# Refining a minibinder against an archaeal tRNA methyltransferase

The starting design is a 64-residue minibinder that lays a helix across its target, with strands and loops gripping either side. The target is an archaeal tRNA(Phe) 7-((3-amino-3-carboxypropyl)-4-demethylwyosine(37)-N(4))-methyltransferase. All structures and binding outcomes here come from computation, not from experiment.

Target sequence: MSFLNEKKQFLAKPDKSSAGETDKAILPLIKAINLLENYYTTSSCAGRIILIKEKGKKQKAAFLFRSHETVNFNKIKNALENTVKKTNETIYFKHEPAILHVSCSSIVKAQELVNVARECGWKKSGIIASKNKMIVELVSVEQLATPVAINSKIIITETYLKILVSEANNKLLLTRKKIKRLENLIKNK

Starting design: DDDNEFEAEVRDGYIYVKNPDGEWERFGYFDPDKFSEDQILDRLFYFYSDKYNYDNISFILRFR

On the binder's helix, Y46 and F47 rest against target C45 and I99. Its last strand pairs with the target backbone at Q59 and A61, while Y29 through F35 cover the target stretch from I128 to K133. Each variant is built on the current lead, initially this design, and compared with it. Mutations always name binder residues.

## Y52E

Binder Y52 lies against target S17 and hydrogen-bonds through its backbone to S18. The predicted effect of glutamate here is strongly negative. E52 gives up both contacts for a backbone bond to target R66, suggesting that the ring helps seat this loop.

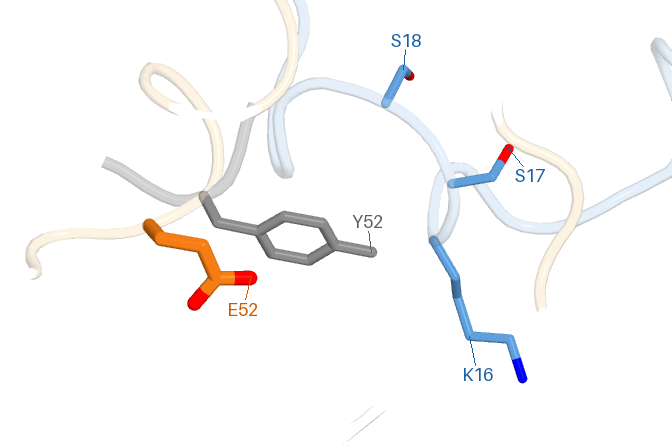
Y52E beside target K16, S17 and S18, with the old side chain gray, the new one orange and target residues blue. The close-ups each come from a single predicted structure, whose polar contacts are dashed; only those that persist from model to model count as bonds in the text.

## K34A/D55N

K34 only grazes target I128 and S130, while D55 forms a salt bridge with target R66 and a backbone bond with F63. Together, the mutations have a negative predicted effect. N55 trades the bridge for a hydrogen bond, A34 leaves the interface, and binder S49 loses its bond to target R66. The cause remains unresolved.

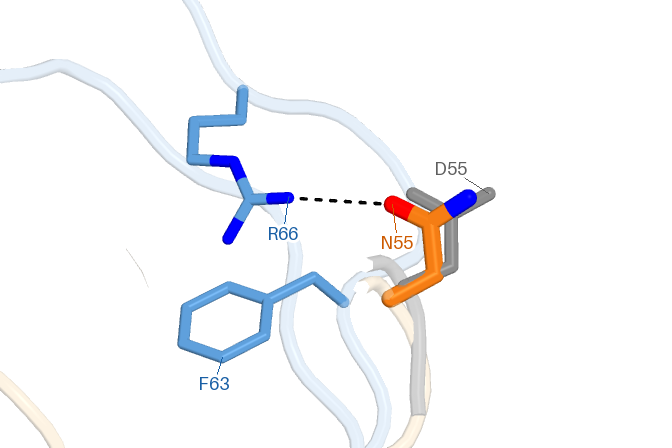
D55N with target F63 and R66.

## N53Q

The side chain of N53 hydrogen-bonds to target R66. Lengthening it has a positive predicted effect, and N53Q enters the current lead. Q53 bonds to that arginine through its backbone instead, and binder Y29 gains contact with target N132. These small shifts offer no clear explanation.

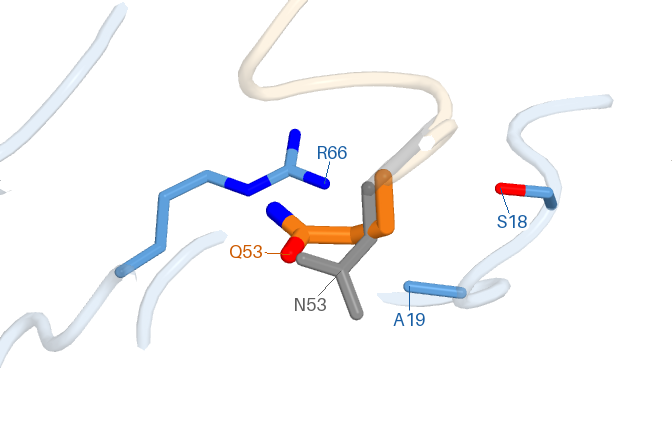
N53Q with target S18, A19 and R66.

## D31T/F47Y

D31 hydrogen-bonds to the target backbone at I128, S130 and K131; F47 nestles among target S43, S44, I99 and H101. The predicted effect is sharply negative. T31 holds only target I128, and Y47 loses S44, I99 and H101 while gaining C45. A hydroxyl may fit poorly in this pocket, although the weakened loop could equally be responsible.

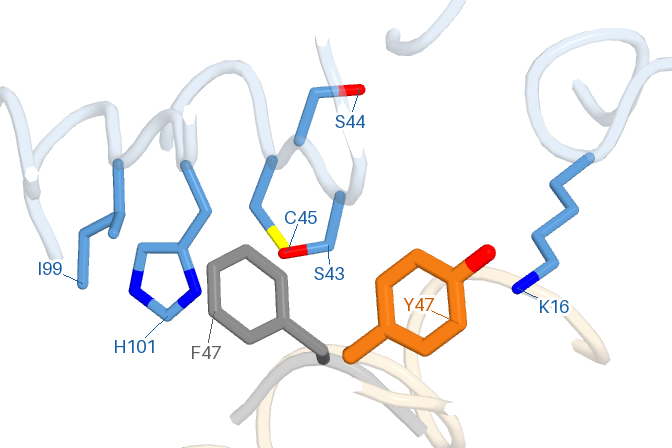
F47Y with target S43, S44, C45, I99 and H101.

## Y14M/F27M/K34F/D55A

Y14 leans on target K133, F27 skims S43 and H101, K34 has no lasting contact, and D55 bridges to target R66. This set has a large negative predicted effect. M14 slackens its hold, M27 makes a backbone bond to target S43, and A55 loses the bridge. F34 reaches target I128 as binder F30 and D31 let go of it, so displacement may contribute.

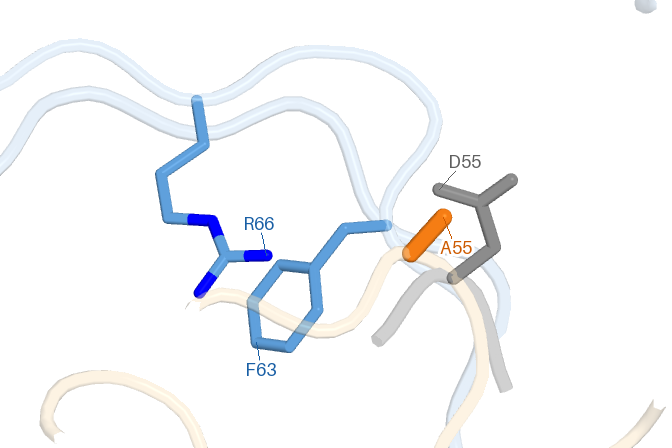
D55A with target F63 and R66.

## L41F/Q53H/S58D/F59Y

L41 and F59 contact target Q59, S58 touches K60, and Q53 bonds to R66. The combined predicted effect is strongly negative. Binder positions 41, 58 and 59 keep their partners, but H53 loses its hydrogen bond. That makes histidine a suspect, though it is not tested alone.

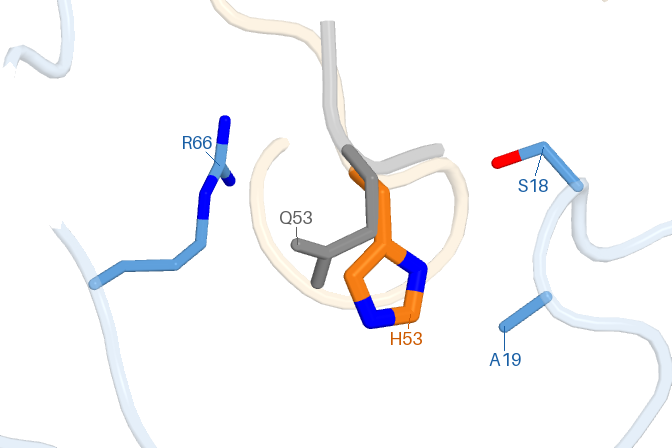
Q53H with target S18, A19 and R66.

## D31E/Y54S

D31 holds the target backbone at I128, S130 and K131, and the backbone of Y54 bonds to target R66. Again the predicted effect is large and negative. E31 loses the bond to target I128, while S54 keeps its own. The longer acid may shift its loop, or the missing tyrosine may have supported the binder's fold.

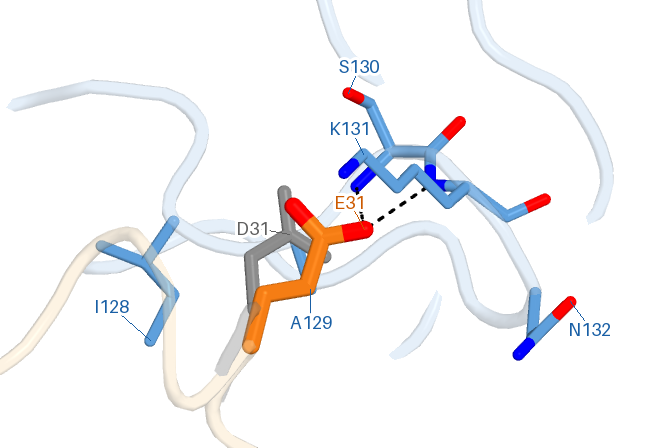
D31E with target residues I128 through N132.

## F35I/D38E

F35 rests on target I128, and D38 brushes target K58. The predicted effect is neutral, so the current lead stays. Neither replacement keeps a contact, and binder D55 loses its bridge to target R66, hinting that these interactions are dispensable.

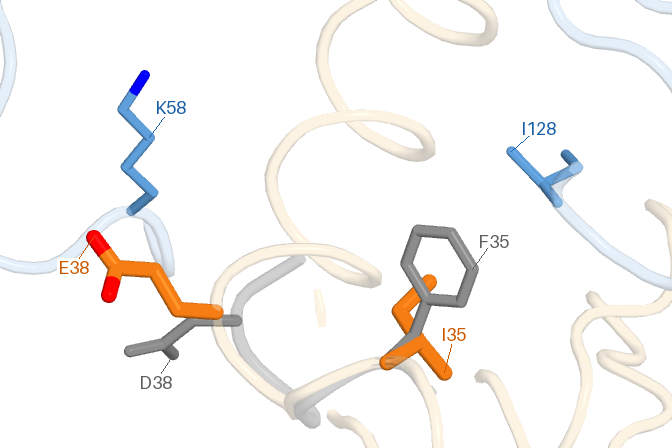
F35I and D38E with target K58 and I128.

## R26Y/K34Q/Q53N/D55E

R26 sits near the like charge of target K133, K34 is free of the target, and Q53 and D55 both engage target R66. The predicted effect is negligible, and none is kept. Y26 meets target F10, N53 bonds to target S18 and R66, and E55 forms no salt bridge. Gains and losses may cancel.

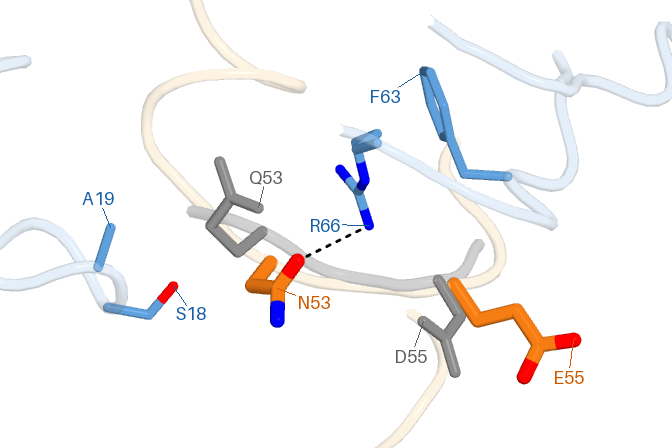
D55E and Q53N with target S18, A19, F63 and R66.

## Y29D/Y52H

Y29 covers target A129, N132 and K133, while Y52 lies along target S17 and S18. Replacing both has a strongly negative predicted effect. D29 turns toward target T42 and I135, and nearby binder D31 loses its bonds to target S130 and K131. H52 still touches its loop. Plausibly, a small acid cannot cover the surface that tyrosine did.

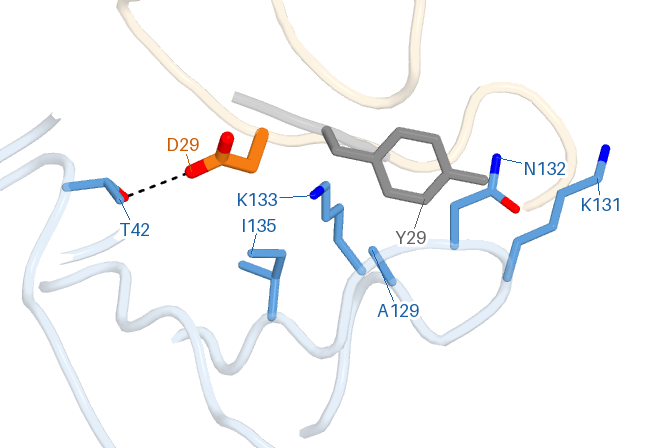
Y29D with target T42, A129, K131, N132, K133 and I135.

## F27V

F27 lightly touches target S43 and H101. For valine, the predicted effect is negative. V27 only skims target T42 and S43, while binder Y29 loses target N132 and binder F30 loses target I128. The large ring may therefore brace its neighbours.

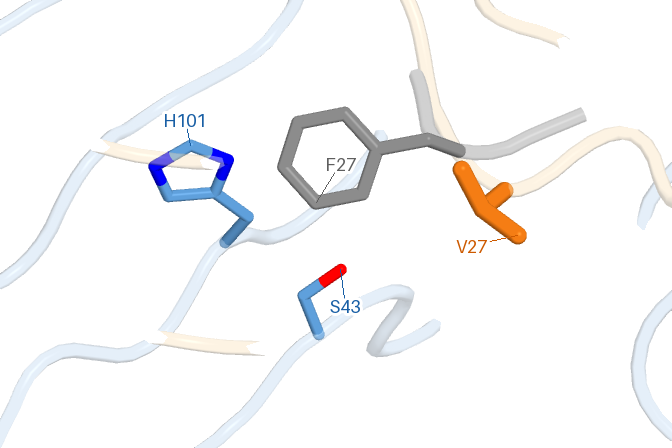
F27V with target S43 and H101.

## R26E/I57V

R26 faces the positive charge of target K133, and I57 pairs with the backbone of target A61. The predicted effect is positive, and both mutations join the current lead. E26 forms a salt bridge with the lysine, while V57 preserves the pairing. Turning repulsion into attraction is the likelier reason, though valine may contribute.

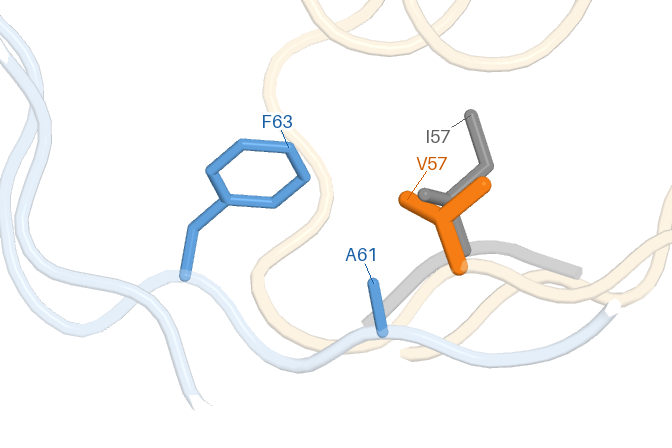
I57V with target A61 and F63.

## F27W/E37Y

F27 is at the fringe of target S43 and H101, and E37 makes no persistent contact. With a roughly neutral predicted effect, the pair is set aside. W27 hydrogen-bonds to target S43 and presses against H101; Y37 stays clear. A larger ring seems tolerated, but added contacts need not improve a design.

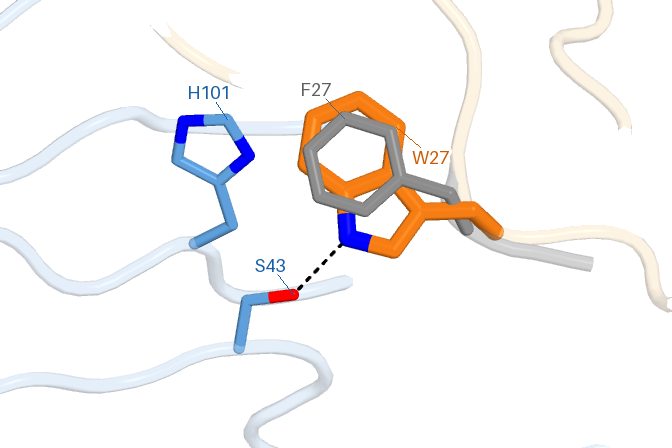
F27W with target S43 and H101.

## F45Y/N56G

F45 lies across target Q59, K60 and A61, while N56 grazes target A61 and A62. The predicted effect comes out negative. Y45 retains only a faint touch on target A61, and G56 changes no contacts. The hydroxyl may unseat the ring, or glycine may loosen the binder's strand.

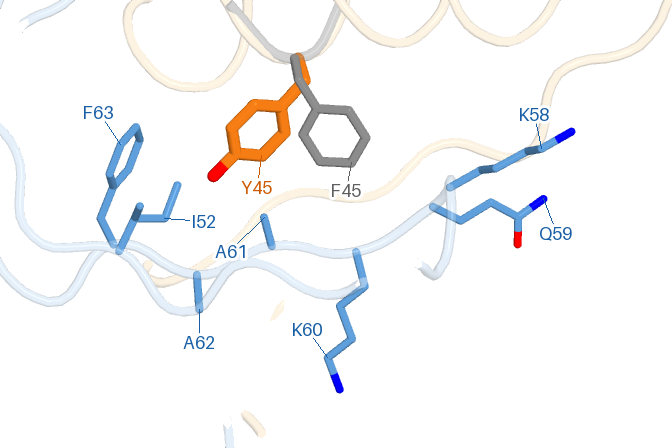
F45Y with target I52 and K58 through F63.

## E26L/V57I

E26 bridges to target K133, and V57 pairs with target A61. A strongly negative predicted effect follows. L26 makes no lasting contact, I57 keeps the pairing, and binder K51 and Q53 lose bonds to target S18. This supports the value of the acid, but position 57 has again changed alongside it.

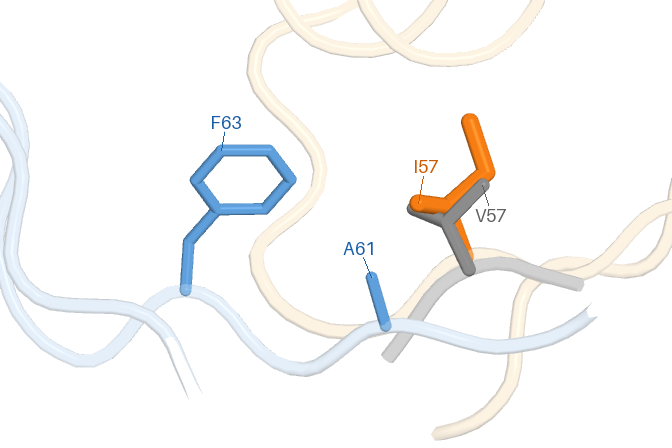
V57I with target A61 and F63.

## D21E/Y29F/D31Y/D42S

D21 grazes target K16, Y29 and D31 share the target stretch from A129 to K133, and D42 has no regular partner. The predicted effect is heavily negative. E21 and Y31 add contacts and S42 makes none, but F29 loses target N132 and K133. A bulky Y31 may crowd its neighbour away.

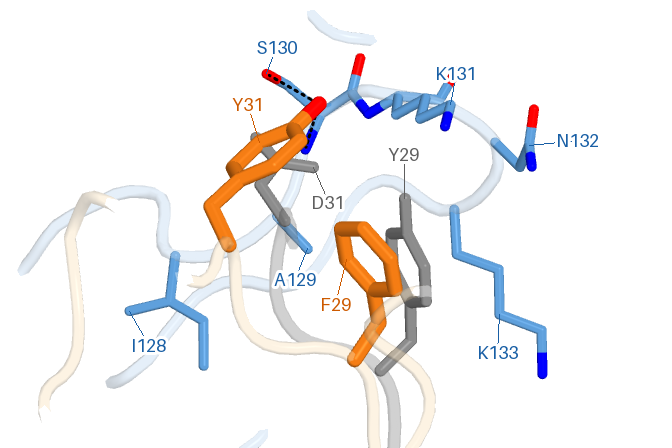
D31Y and Y29F with target residues I128 through K133.

## F30W/Y46E

F30 touches target I128; Y46 fits against target C45, E96 and I99 and bonds to the backbone of P97 and I99. The predicted effect is strongly negative. No reliable bound arrangement emerges, so new contacts cannot be read. Putting an acid near target E96 in place of an anchoring ring is a plausible cause, as is crowding by tryptophan.

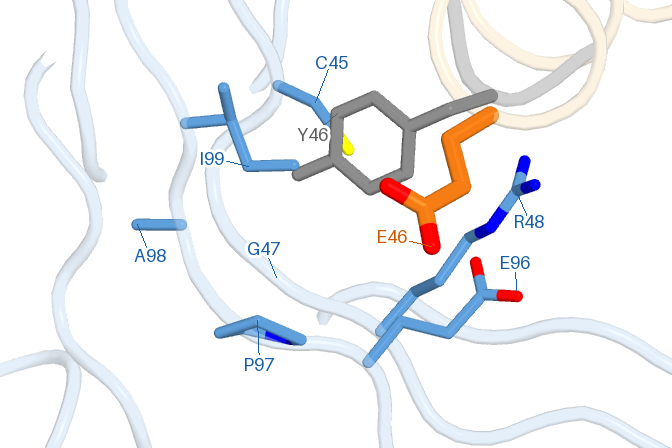
Y46E with target C45, G47, R48 and E96 through I99.

## I15V/N19D/P32L/D55K

I15 is away from the target, N19 and P32 skim target K16 and K131 respectively, and D55 bridges to target R66. The predicted effect is positive, and the whole set enters the current lead. D19 gains a salt bridge with target K16, while V15 and L32 make no regular contact. K55 keeps only its backbone bond to target F63, so the old bridge appears unnecessary. The new one may explain the gain, but no mutation is isolated.

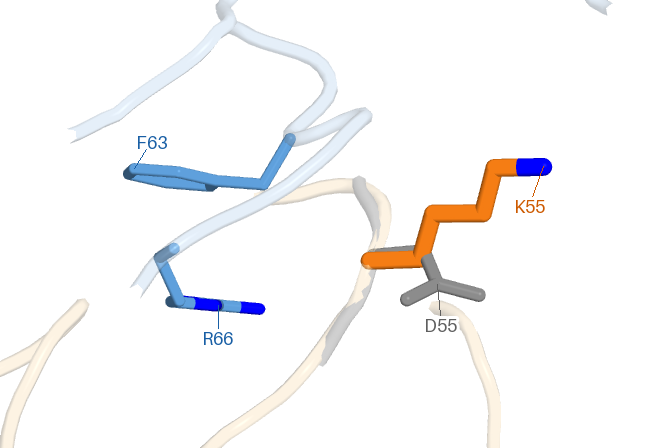
D55K with target F63 and R66.

## The resulting design

The best design carries I15V/N19D/R26E/P32L/N53Q/D55K/I57V. Its predicted binding is far better than that of the start, and its interface is modelled with confidence.

Final sequence: DDDNEFEAEVRDGYVYVKDPDGEWEEFGYFDLDKFSEDQILDRLFYFYSDKYQYKNVSFILRFR

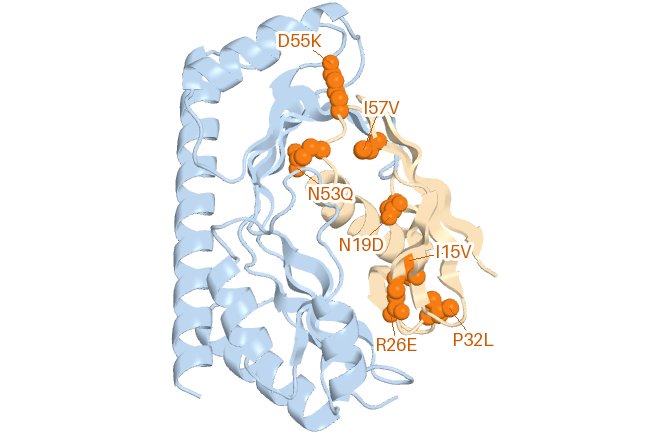
The final complex, with the target pale blue, the binder pale orange and side chains that differ from the start as orange spheres.

## What this target wants from a binder

The predictions favor an aromatic core on the binder's helix: F45 against target I52, A61 and F63, Y46 against target C45 and I99, and F47 against target I99 and H101. Around it, they favor tyrosines at binder positions 29 and 52, a large ring at 27, aspartate at 31 and glutamine at 53. Binder positions 55, 57 and 59 hold the target through their backbones.

At the rim, the favored designs place acids opposite lysines: binder D19 and E23 at target K16, and binder E26 at target K133. An acid at binder position 55 is not required.

The predictions argue against replacing binder Y29, Y46 or Y52 with acids, adding hydroxyls to F45 or F47, shrinking F27 or substituting D31. Among these warnings, only Y52E and F27V rest on single mutations; the others are inferred from combinations.